# A nanobody against a catfish chemokine-like protein

A glutamate on a helix, with methionine and lysine about a turn away, marks the site examined here. The target is a chemokine interleukin-8-like domain-containing protein from Siluroidei, and the binder is a nanobody, numbered sequentially along its chain. All structures and binding outcomes below are predicted by computation, and none has been measured.

Target sequence: MLRKLKNTDATMSNAVAALLVFTALLWNNAQAFSNNAADCCLTTTDTFVPRRIVESYIIQTIESGCPIPATVFITKRNRKLCSPPANDLRYPWVMKLIEYMDNRNSKSKGAQ

Starting nanobody: QVQLQESGGGLVQPGGSLRLSCAASGSIDDVSLMGWYRQAPGKQREPVAISARNGGALYAEPVKGRFTISRDNAQNKVYLQMNSLKPEDTAVYYCWLILDDEELESWGQGTQVTVSS

Structure prediction before any mutation:
């Protein structure tokens, strides 16, 4: 009686553990792939982004696997805004906002 | 209000150099970006060089390697060293800035740069 339960429990425990590892691996791969592919900006807009609504930014490059260069601003409500790259001189406000956020992060690092 | 005063424009032969200067005055606590734009006859005003407070600089492709922007944050001055000047650099050059907390751009009245034989 005890040996049957042990073998059944071990077999079911191994199958459950394998399924959990496999689903965790699929979830991690999907999250990483989604972050690289689904989170890339495909176009940008020149719409100004007010600094009071921005939480963080990501520099999107072709070298990181995205189709275009861009500045991705993340709002305090977790919305992604696709802005021109910082080196686009037509839109100096992008560089200004990046500088503001870098300066803010430097001052607040001790508080976080 | 911010007032911008340019100087250093003039007539120069191809291959020559000019240094543009701009002084900002008024109540200026936090100038974020300073720079230079230019407008050739019959063309739209275009950016030439922009300097950030933290020392970053951007240049338009036609001027890279020939022009150098610098700024004095303590005096709120910006400079444009223009070397190896070409006839296509002929334009009115405008000093420009944006304050840190405002979207209002401030513009100088412009200084003429003419590059001709």
């Amino acid at each position: 009686m005890l040996r049957k339960l042990k073998n059944t429990d071990a077999t079911m425990s191994n199958a459950v553990a394998a399924l959990l590892v496999f689903t965790a691996l699929l979830w991690n791969n999907a999250q990483a792939f989604s972050n690289n592919a689904a989170d890339c900006c495909l176009t940008t807009t020149d719409t100004f982004v007010p600094r009071r609504i921005v939480e963080s930014y990501i520099i999107q490059t072709i070298e990181s696997g995205c189709p275009i260069p861009a500045t991705v601003f993340i709002t305090k409500r977790n919305r992604k805004l696709c802005s021109p790259p910082a080196n686009d001189l037509r839109y100096p406000w992008v560089m200004k906002l990046i500088e503001y956020m870098d300066n803010r992060n430097s001052k607040s690092k001790g508080a976080q | 209000q911010v007032q911008l005063q340019e100087s250093g424009g003039g007539l120069v032969q191809p291959g020559g150099s000019l240094r543009l200067s701009c002084a900002a005055s008024g109540s200026i606590d936090d100038v974020s970006l300073m720079g230079w734009y230019r407008q050739a006859p019959g063309k739209q005003r275009e950016p030439v060089a922009i300097s950030a407070r933290n020392g970053g600089a951007l240049y338009a492709e036609p001027v890279k390697g020939r022009f150098t922007i610098s700024r004095d944050n303590a005096q709120n001055k910006v400079y444009l060293q223009m070397n190896s000047l070409k006839p296509e650099d002929t334009a009115v050059y405008y000093c420009w800035l944006i304050l840190d907390d405002e979207e209002l751009e401030s513009w100088g009245q412009g200084t003429q740069v003419t590059v001709s034989s």

That glutamate, target E99, initially hydrogen-bonds to binder S32 in CDR1 and to the backbone of binder R53 in CDR2. Each round mutates the parent sequence, the best design so far, which carries forward unless replaced.

## The helical face and neighboring loop

Round 1 mutates I to L at position 50, A to P at position 57 and D to I at position 101, and the predicted binding verdict is unfavorable. In the parent, binder I50 rests against target L89, while binder A57 and D101 only graze target M95 and R51, respectively. The variant cannot be placed reliably, leaving the cause unclear.

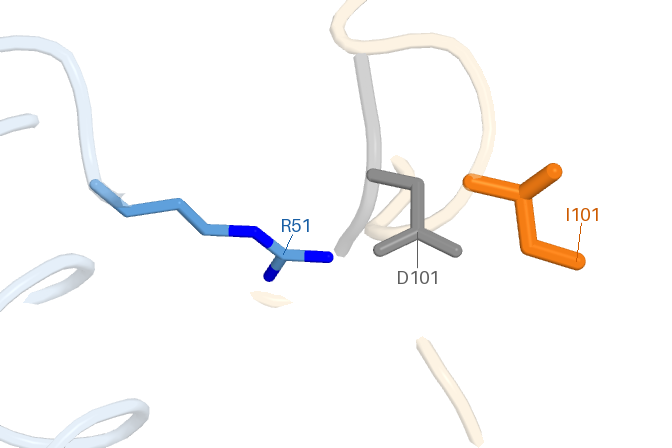
D to I at position 101 near target R51, overlaid on the earlier pose, with the old side chain gray, the new one orange and target residues blue. Dashes in these pictures mark polar contacts in a single prediction; the text goes by what most predictions agree on, which may be fewer bonds.

In round 2, with A to P at position 52, G to H at position 55 and D to S at position 100, predicted binding improves greatly. The pose shifts, and in CDR2, P52 now presses against target M95 and E99. Where glycine had no stable contact, H55 meets target M95 and I98 and hydrogen-bonds to target D102. In CDR3, S100 lies against target N103, giving up aspartate's salt bridge to target R51. The rings plausibly fill space along the helix, though no mutation is isolated. This becomes the parent sequence.

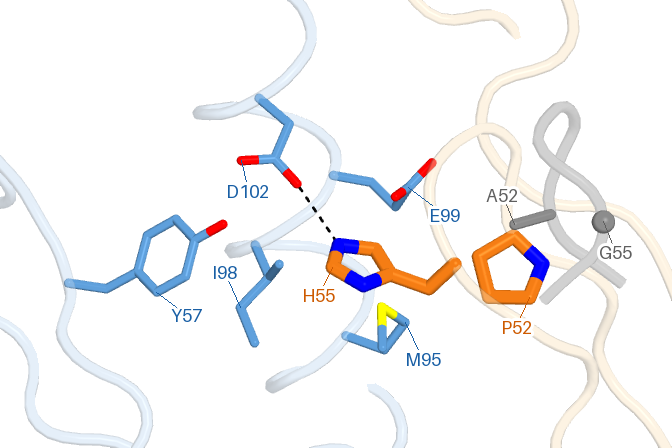
G to H at position 55 and A to P at position 52 near target M95, I98, E99 and D102, with the old binder overlaid on the new pose.

## CDR1 and CDR2 around target E99

The round 3 binder, bearing S to D at position 32 and Y to F at position 59, is predicted to engage the target less tightly than the parent does. Binder D32 keeps serine's hydrogen bond to target N103, and position 59 still only brushes target L89. Binder W96 loses contact with target K96. Added negative charge near target E99 may also be a cost.

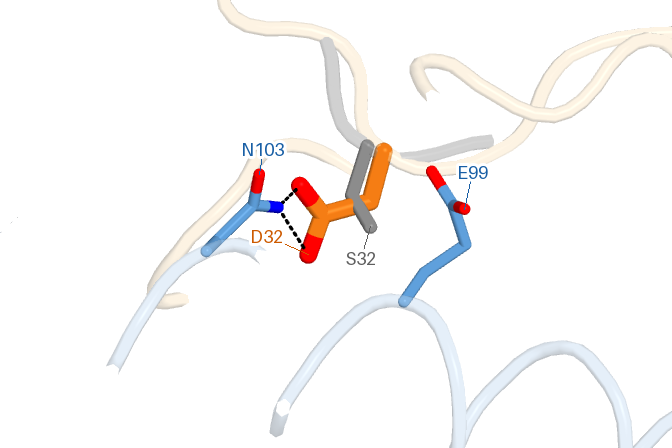
S to D at position 32, with target E99 and N103.

In round 4, it seems that S to Q at position 32, L to F at position 33 and I to A at position 50, when placed in the parent sequence, are very unfavorable to predicted binding. No dependable pose emerges. Binder L33 normally lies against target M95, K96 and E99, where a ring might crowd the helix, and alanine offers less surface to target L89.

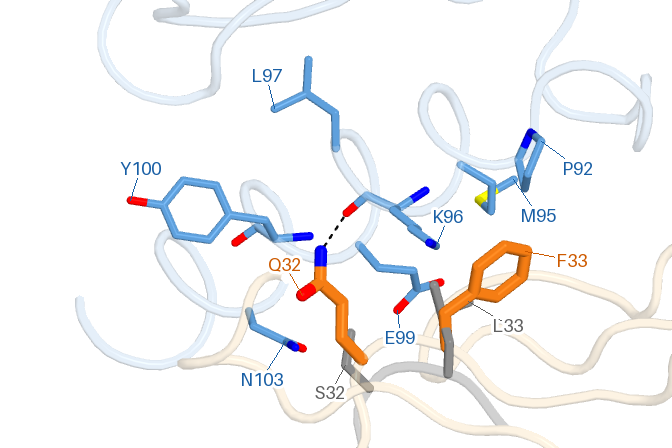
S to Q at position 32 and L to F at position 33, with target M95, K96, E99 and N103.

Looking at round 5, N to L at position 54 and I to L at position 98, the computed verdict is unfavorable. Binder L54 touches target D102 but loses asparagine's hydrogen bonds to target E99 and N103, including the backbone bond. Binder L98 meets target K96 as isoleucine did, so in this setting the loss may lie in CDR2.

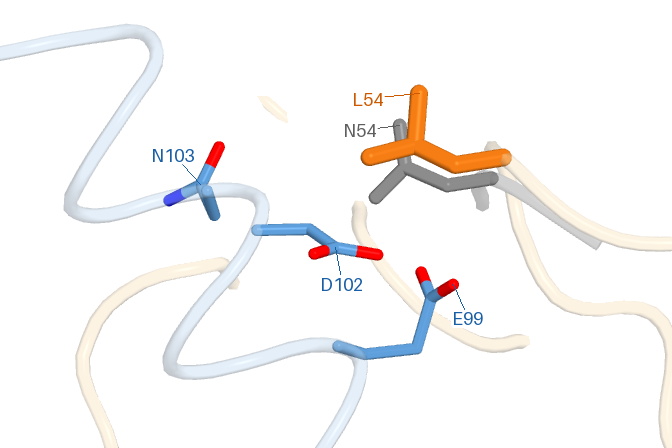
N to L at position 54, with target E99, D102 and N103.

In round 6, with P to E at position 52 and R to K at position 53, predicted binding worsens sharply, and the pose is uncertain. Binder R53 had bonded to target E99 through its backbone, which lysine could also do. The likelier problem is replacing a rigid, nonpolar ring with an acid beside target M95 and E99.

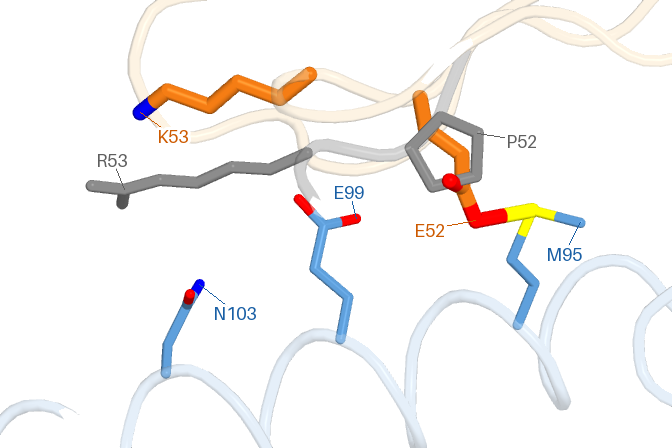
P to E at position 52 and R to K at position 53, with target M95, E99 and N103.

The round 7 binder, bearing L to F at position 33, I to L at position 98 and E to K at position 105, is expected to engage the target far less tightly than the parent does. It has no trustworthy pose. Phenylalanine may again be too bulky, and lysine puts a like charge where binder E105 formed a salt bridge with target K96.

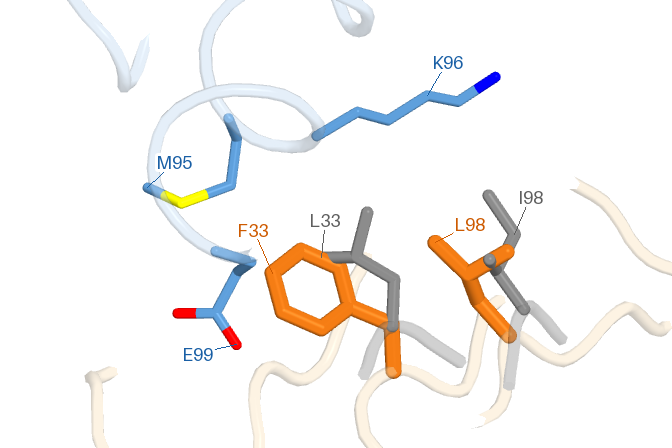
L to F at position 33 and I to L at position 98, overlaid on the earlier pose near target M95, K96 and E99.

In round 8, it seems that R to T at position 53, N to T at position 54 and L to E at position 104 are unfavorable to modelled binding. Both threonines keep backbone bonds to target E99, and position 104 stays out of contact. Binder T54 hydrogen-bonds to target D102 instead of N103 but loses asparagine's packing, perhaps because it covers less of the helix.

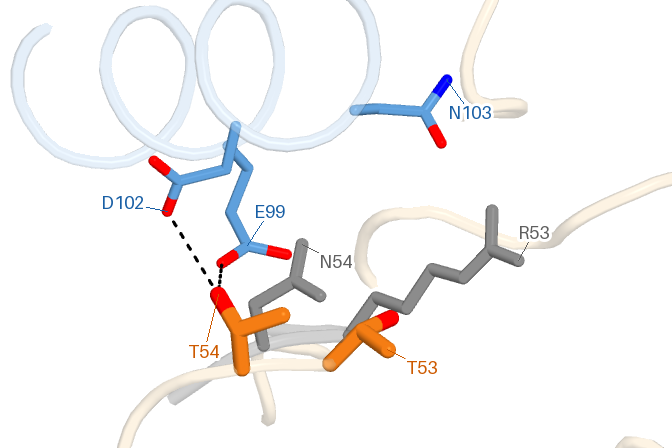
N to T at position 54 and R to T at position 53, with target E99, D102 and N103.

## The acidic patch and CDR3

Looking at round 9, N to D at position 54, H to W at position 55 and E to Q at position 103, the predicted verdict is strongly unfavorable. The complex is not modelled convincingly. Aspartate would face the acidic target E99 and D102, tryptophan needs more room than histidine, and glutamine cannot keep binder E103's salt bridge to target R51. Any could contribute.

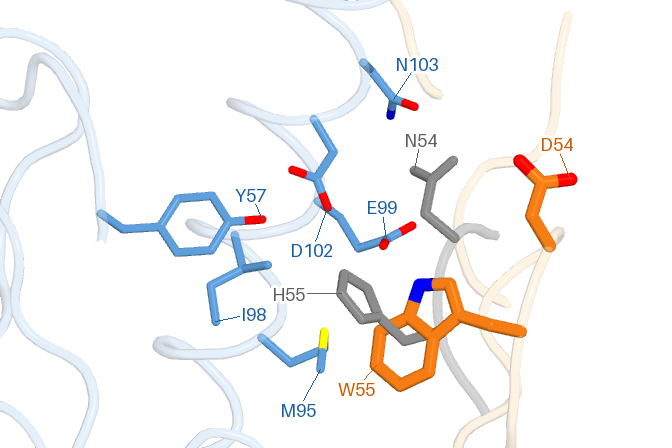
H to W at position 55 and N to D at position 54, overlaid on the earlier pose near target M95, E99 and D102.

In round 10, with L to P at position 33 and S to Y at position 100, computed binding worsens greatly, leaving no reliable pose. Proline may distort CDR1 and shorten its reach to the helix, while tyrosine may not fit where serine met target N103.

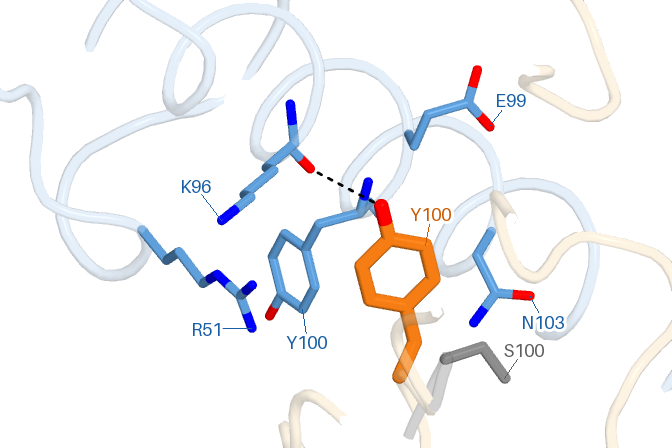
S to Y at position 100, with target R51, K96 and N103.

The round 11 binder, bearing R to S at position 53 and H to R at position 55, is predicted to engage the target less tightly than the parent does. Binder S53 still hydrogen-bonds to target E99. Binder R55 forms salt bridges with target E99 and D102 and a hydrogen bond to target Y57, but leaves target I98. Binder N54 also loses its packing and its backbone bond to target E99. Charge pairing apparently does not repay the lost fit.

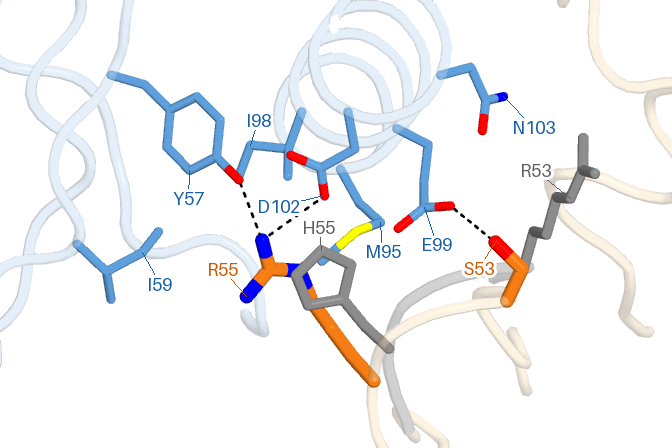
H to R at position 55 and R to S at position 53, with target Y57, M95, E99 and D102.

In round 12, it seems that N to R at position 54, H to R at position 55 and S to D at position 100 are unfavorable to predicted binding. Both arginines pair with target E99, and binder D100 adds a hydrogen bond to target N103. However, binder positions 53 and 54 lose their backbone bonds to target E99, suggesting that the long side chains disturb the loop's seating.

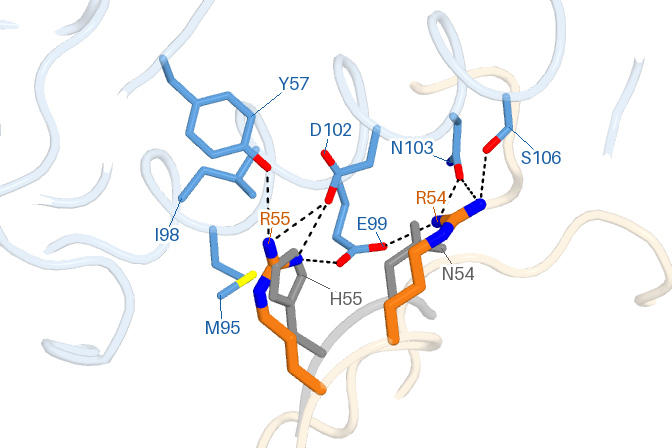
H to R at position 55 and N to R at position 54, with target Y57, E99, D102 and N103.

Looking at round 13, H to K at position 55, L to M at position 58 and D to Y at position 101, the modelled verdict is strongly unfavorable. Binder K55 pairs with target E99 and D102 but abandons target M95 and I98, and the neighboring backbone bonds again disappear. Binder M58 preserves leucine's contacts with target N87, L89 and M95, while binder Y101 trades a salt bridge with target K107 for simple packing.

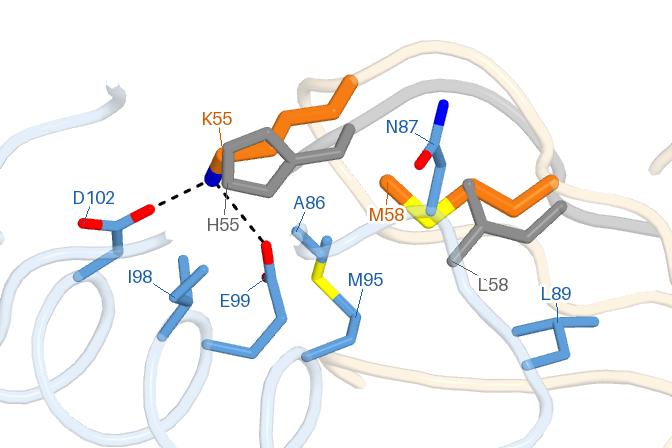
H to K at position 55 and L to M at position 58, with target N87, L89, M95, E99 and D102.

## The surfaces around target M95 and K96

In round 14, with D to E at position 30, I to L at position 98 and E to P at position 105, predicted binding improves. Binder E30 just reaches target N103, which aspartate did not. Binder L98 stays against target K96, while binder P105 gives up the salt bridge to it. The pose shifts, bringing binder L33 and W96 against target P92 and binder H55 against target E99. This reseating may explain the gain, since leucine at position 98 also appeared in losing variants. This becomes the parent sequence.

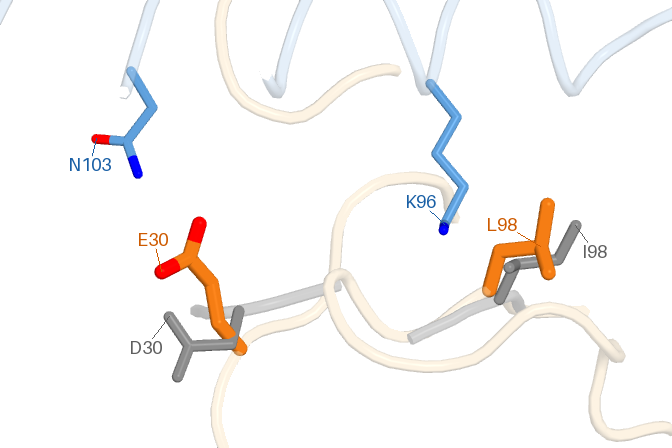
I to L at position 98 and D to E at position 30 near target K96 and N103, with the old binder overlaid on the new pose.

The round 15 binder, bearing P to H at position 52, H to R at position 55 and L to F at position 58, is expected to engage the target far less tightly than the parent does. Its placement is unresolved. All three side chains grow, which may crowd CDR2 against target M95, E99 and the loop carrying N87 and L89.

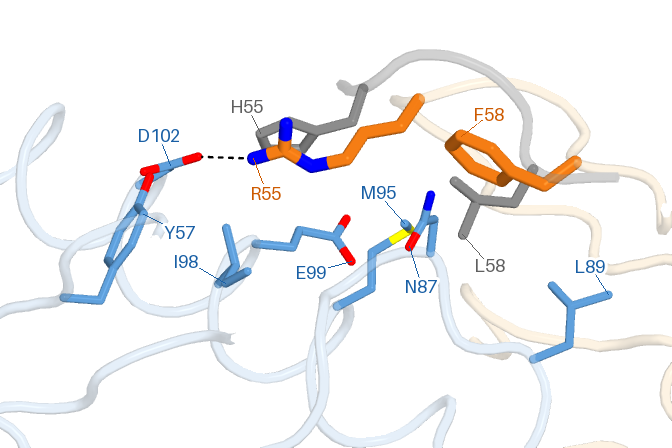
H to R at position 55 and L to F at position 58, with target N87, L89, M95 and E99.

In round 16, it seems that L to I at position 33, R to Q at position 53 and S to K at position 100 are unfavorable to computed binding. Binder I33 and Q53 preserve their predecessors' contacts. Binder K100 loses serine's backbone bond to target R51, possibly through charge repulsion, and binder H55 loses its hydrogen bond to target D102.

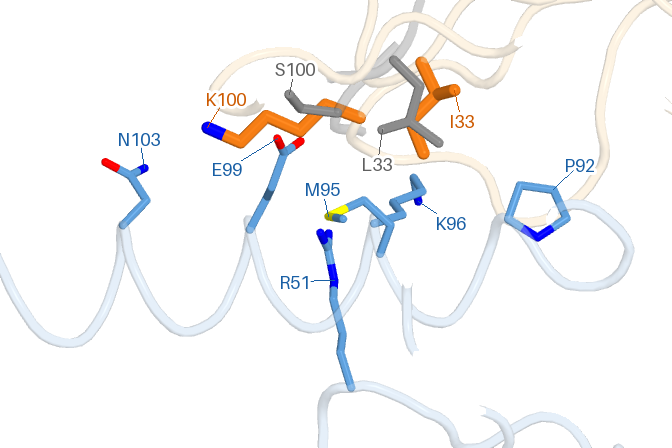
L to I at position 33 and S to K at position 100, with target R51, P92, M95 and K96.

Looking at round 17, L to W at position 33, P to S at position 52 and H to Q at position 55, the predicted verdict is strongly unfavorable. No credible pose forms. All three original residues meet target M95, so added bulk in CDR1 and the loss of both CDR2 rings may spoil the same surface.

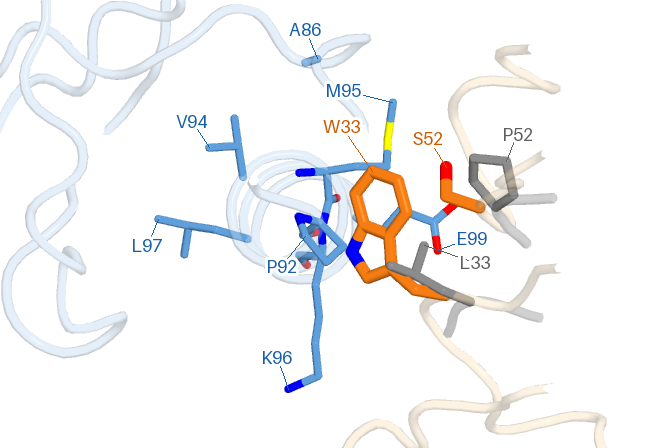
L to W at position 33 and P to S at position 52, overlaid on the earlier pose near target P92, M95, K96 and E99.

In round 18, with R to T at position 53 and N to L at position 54, predicted binding improves. Both positions retain backbone bonds to target E99. Binder L54 adds packing against target E99, D102 and N103, and binder H55 regains target I98. Each mutation previously appeared in a losing variant, so context seems to matter. Here, unlike in round 5, the parent's N54 had no side-chain hydrogen bonds to lose. Both mutations are kept.

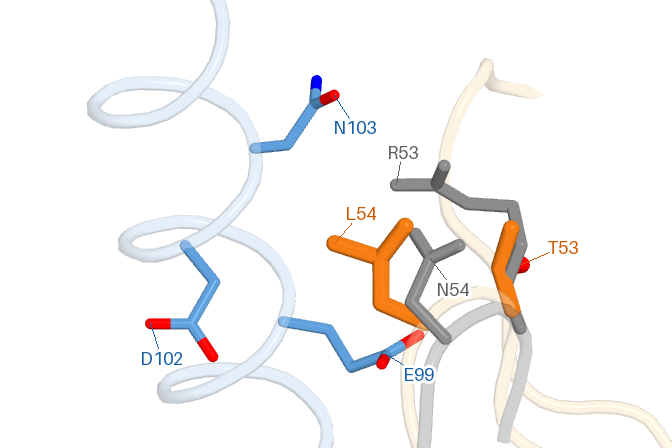
N to L at position 54 and R to T at position 53, with target E99, D102 and N103.

## What the target asks of a binder

The best design combines the mutations of rounds 2, 14 and 18. It is predicted to bind far better than the starting nanobody, with a confidently modelled interface.

Final nanobody: QVQLQESGGGLVQPGGSLRLSCAASGSIDEVSLMGWYRQAPGKQREPVAISPTLHGALYAEPVKGRFTISRDNAQNKVYLQMNSLKPEDTAVYYCWLLLSDEELPSWGQGTQVTVSS

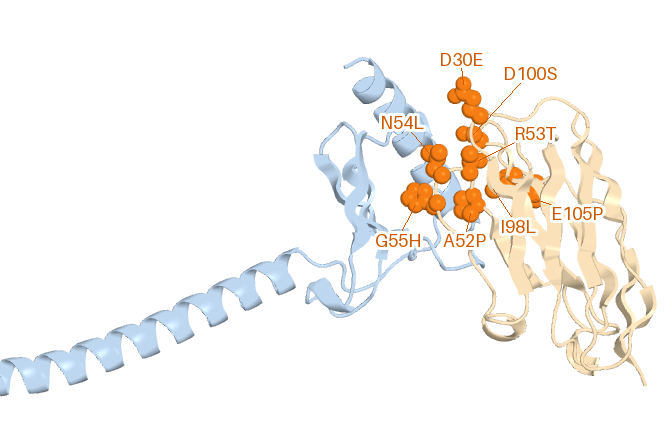
The final complex, with the target pale blue, the binder pale orange and side chains that differ from the start as orange spheres.

The predictions favor a CDR2 seated closely on the target helix. Binder P52 supplies a compact ring against target M95 and E99, and binder T53, L54 and H55 hold target E99 through their backbones. At position 54, leucine covers the helix once the pose suits it. At position 55, histidine combines packing against target M95 and I98 with a hydrogen bond to target D102.

Around this center, the models favor medium-sized aliphatic side chains: binder L33 against target P92, M95 and K96, binder I50 and L58 against target L89, and binder L98 against target K96. Binder W96 also covers target P92. Polar residues suit the edges, where binder S100 hydrogen-bonds to target R51 and binder E30 pairs with target K107.

Although these mutations were tested only in combinations, the predictions argue against aromatics or proline at binder position 33, replacing P52 or H55, adding acids beside target E99, and large side chains at binder position 100. They also disfavor arginine or lysine at position 55, whose salt bridges to the acidic patch come with lost packing and backbone bonds.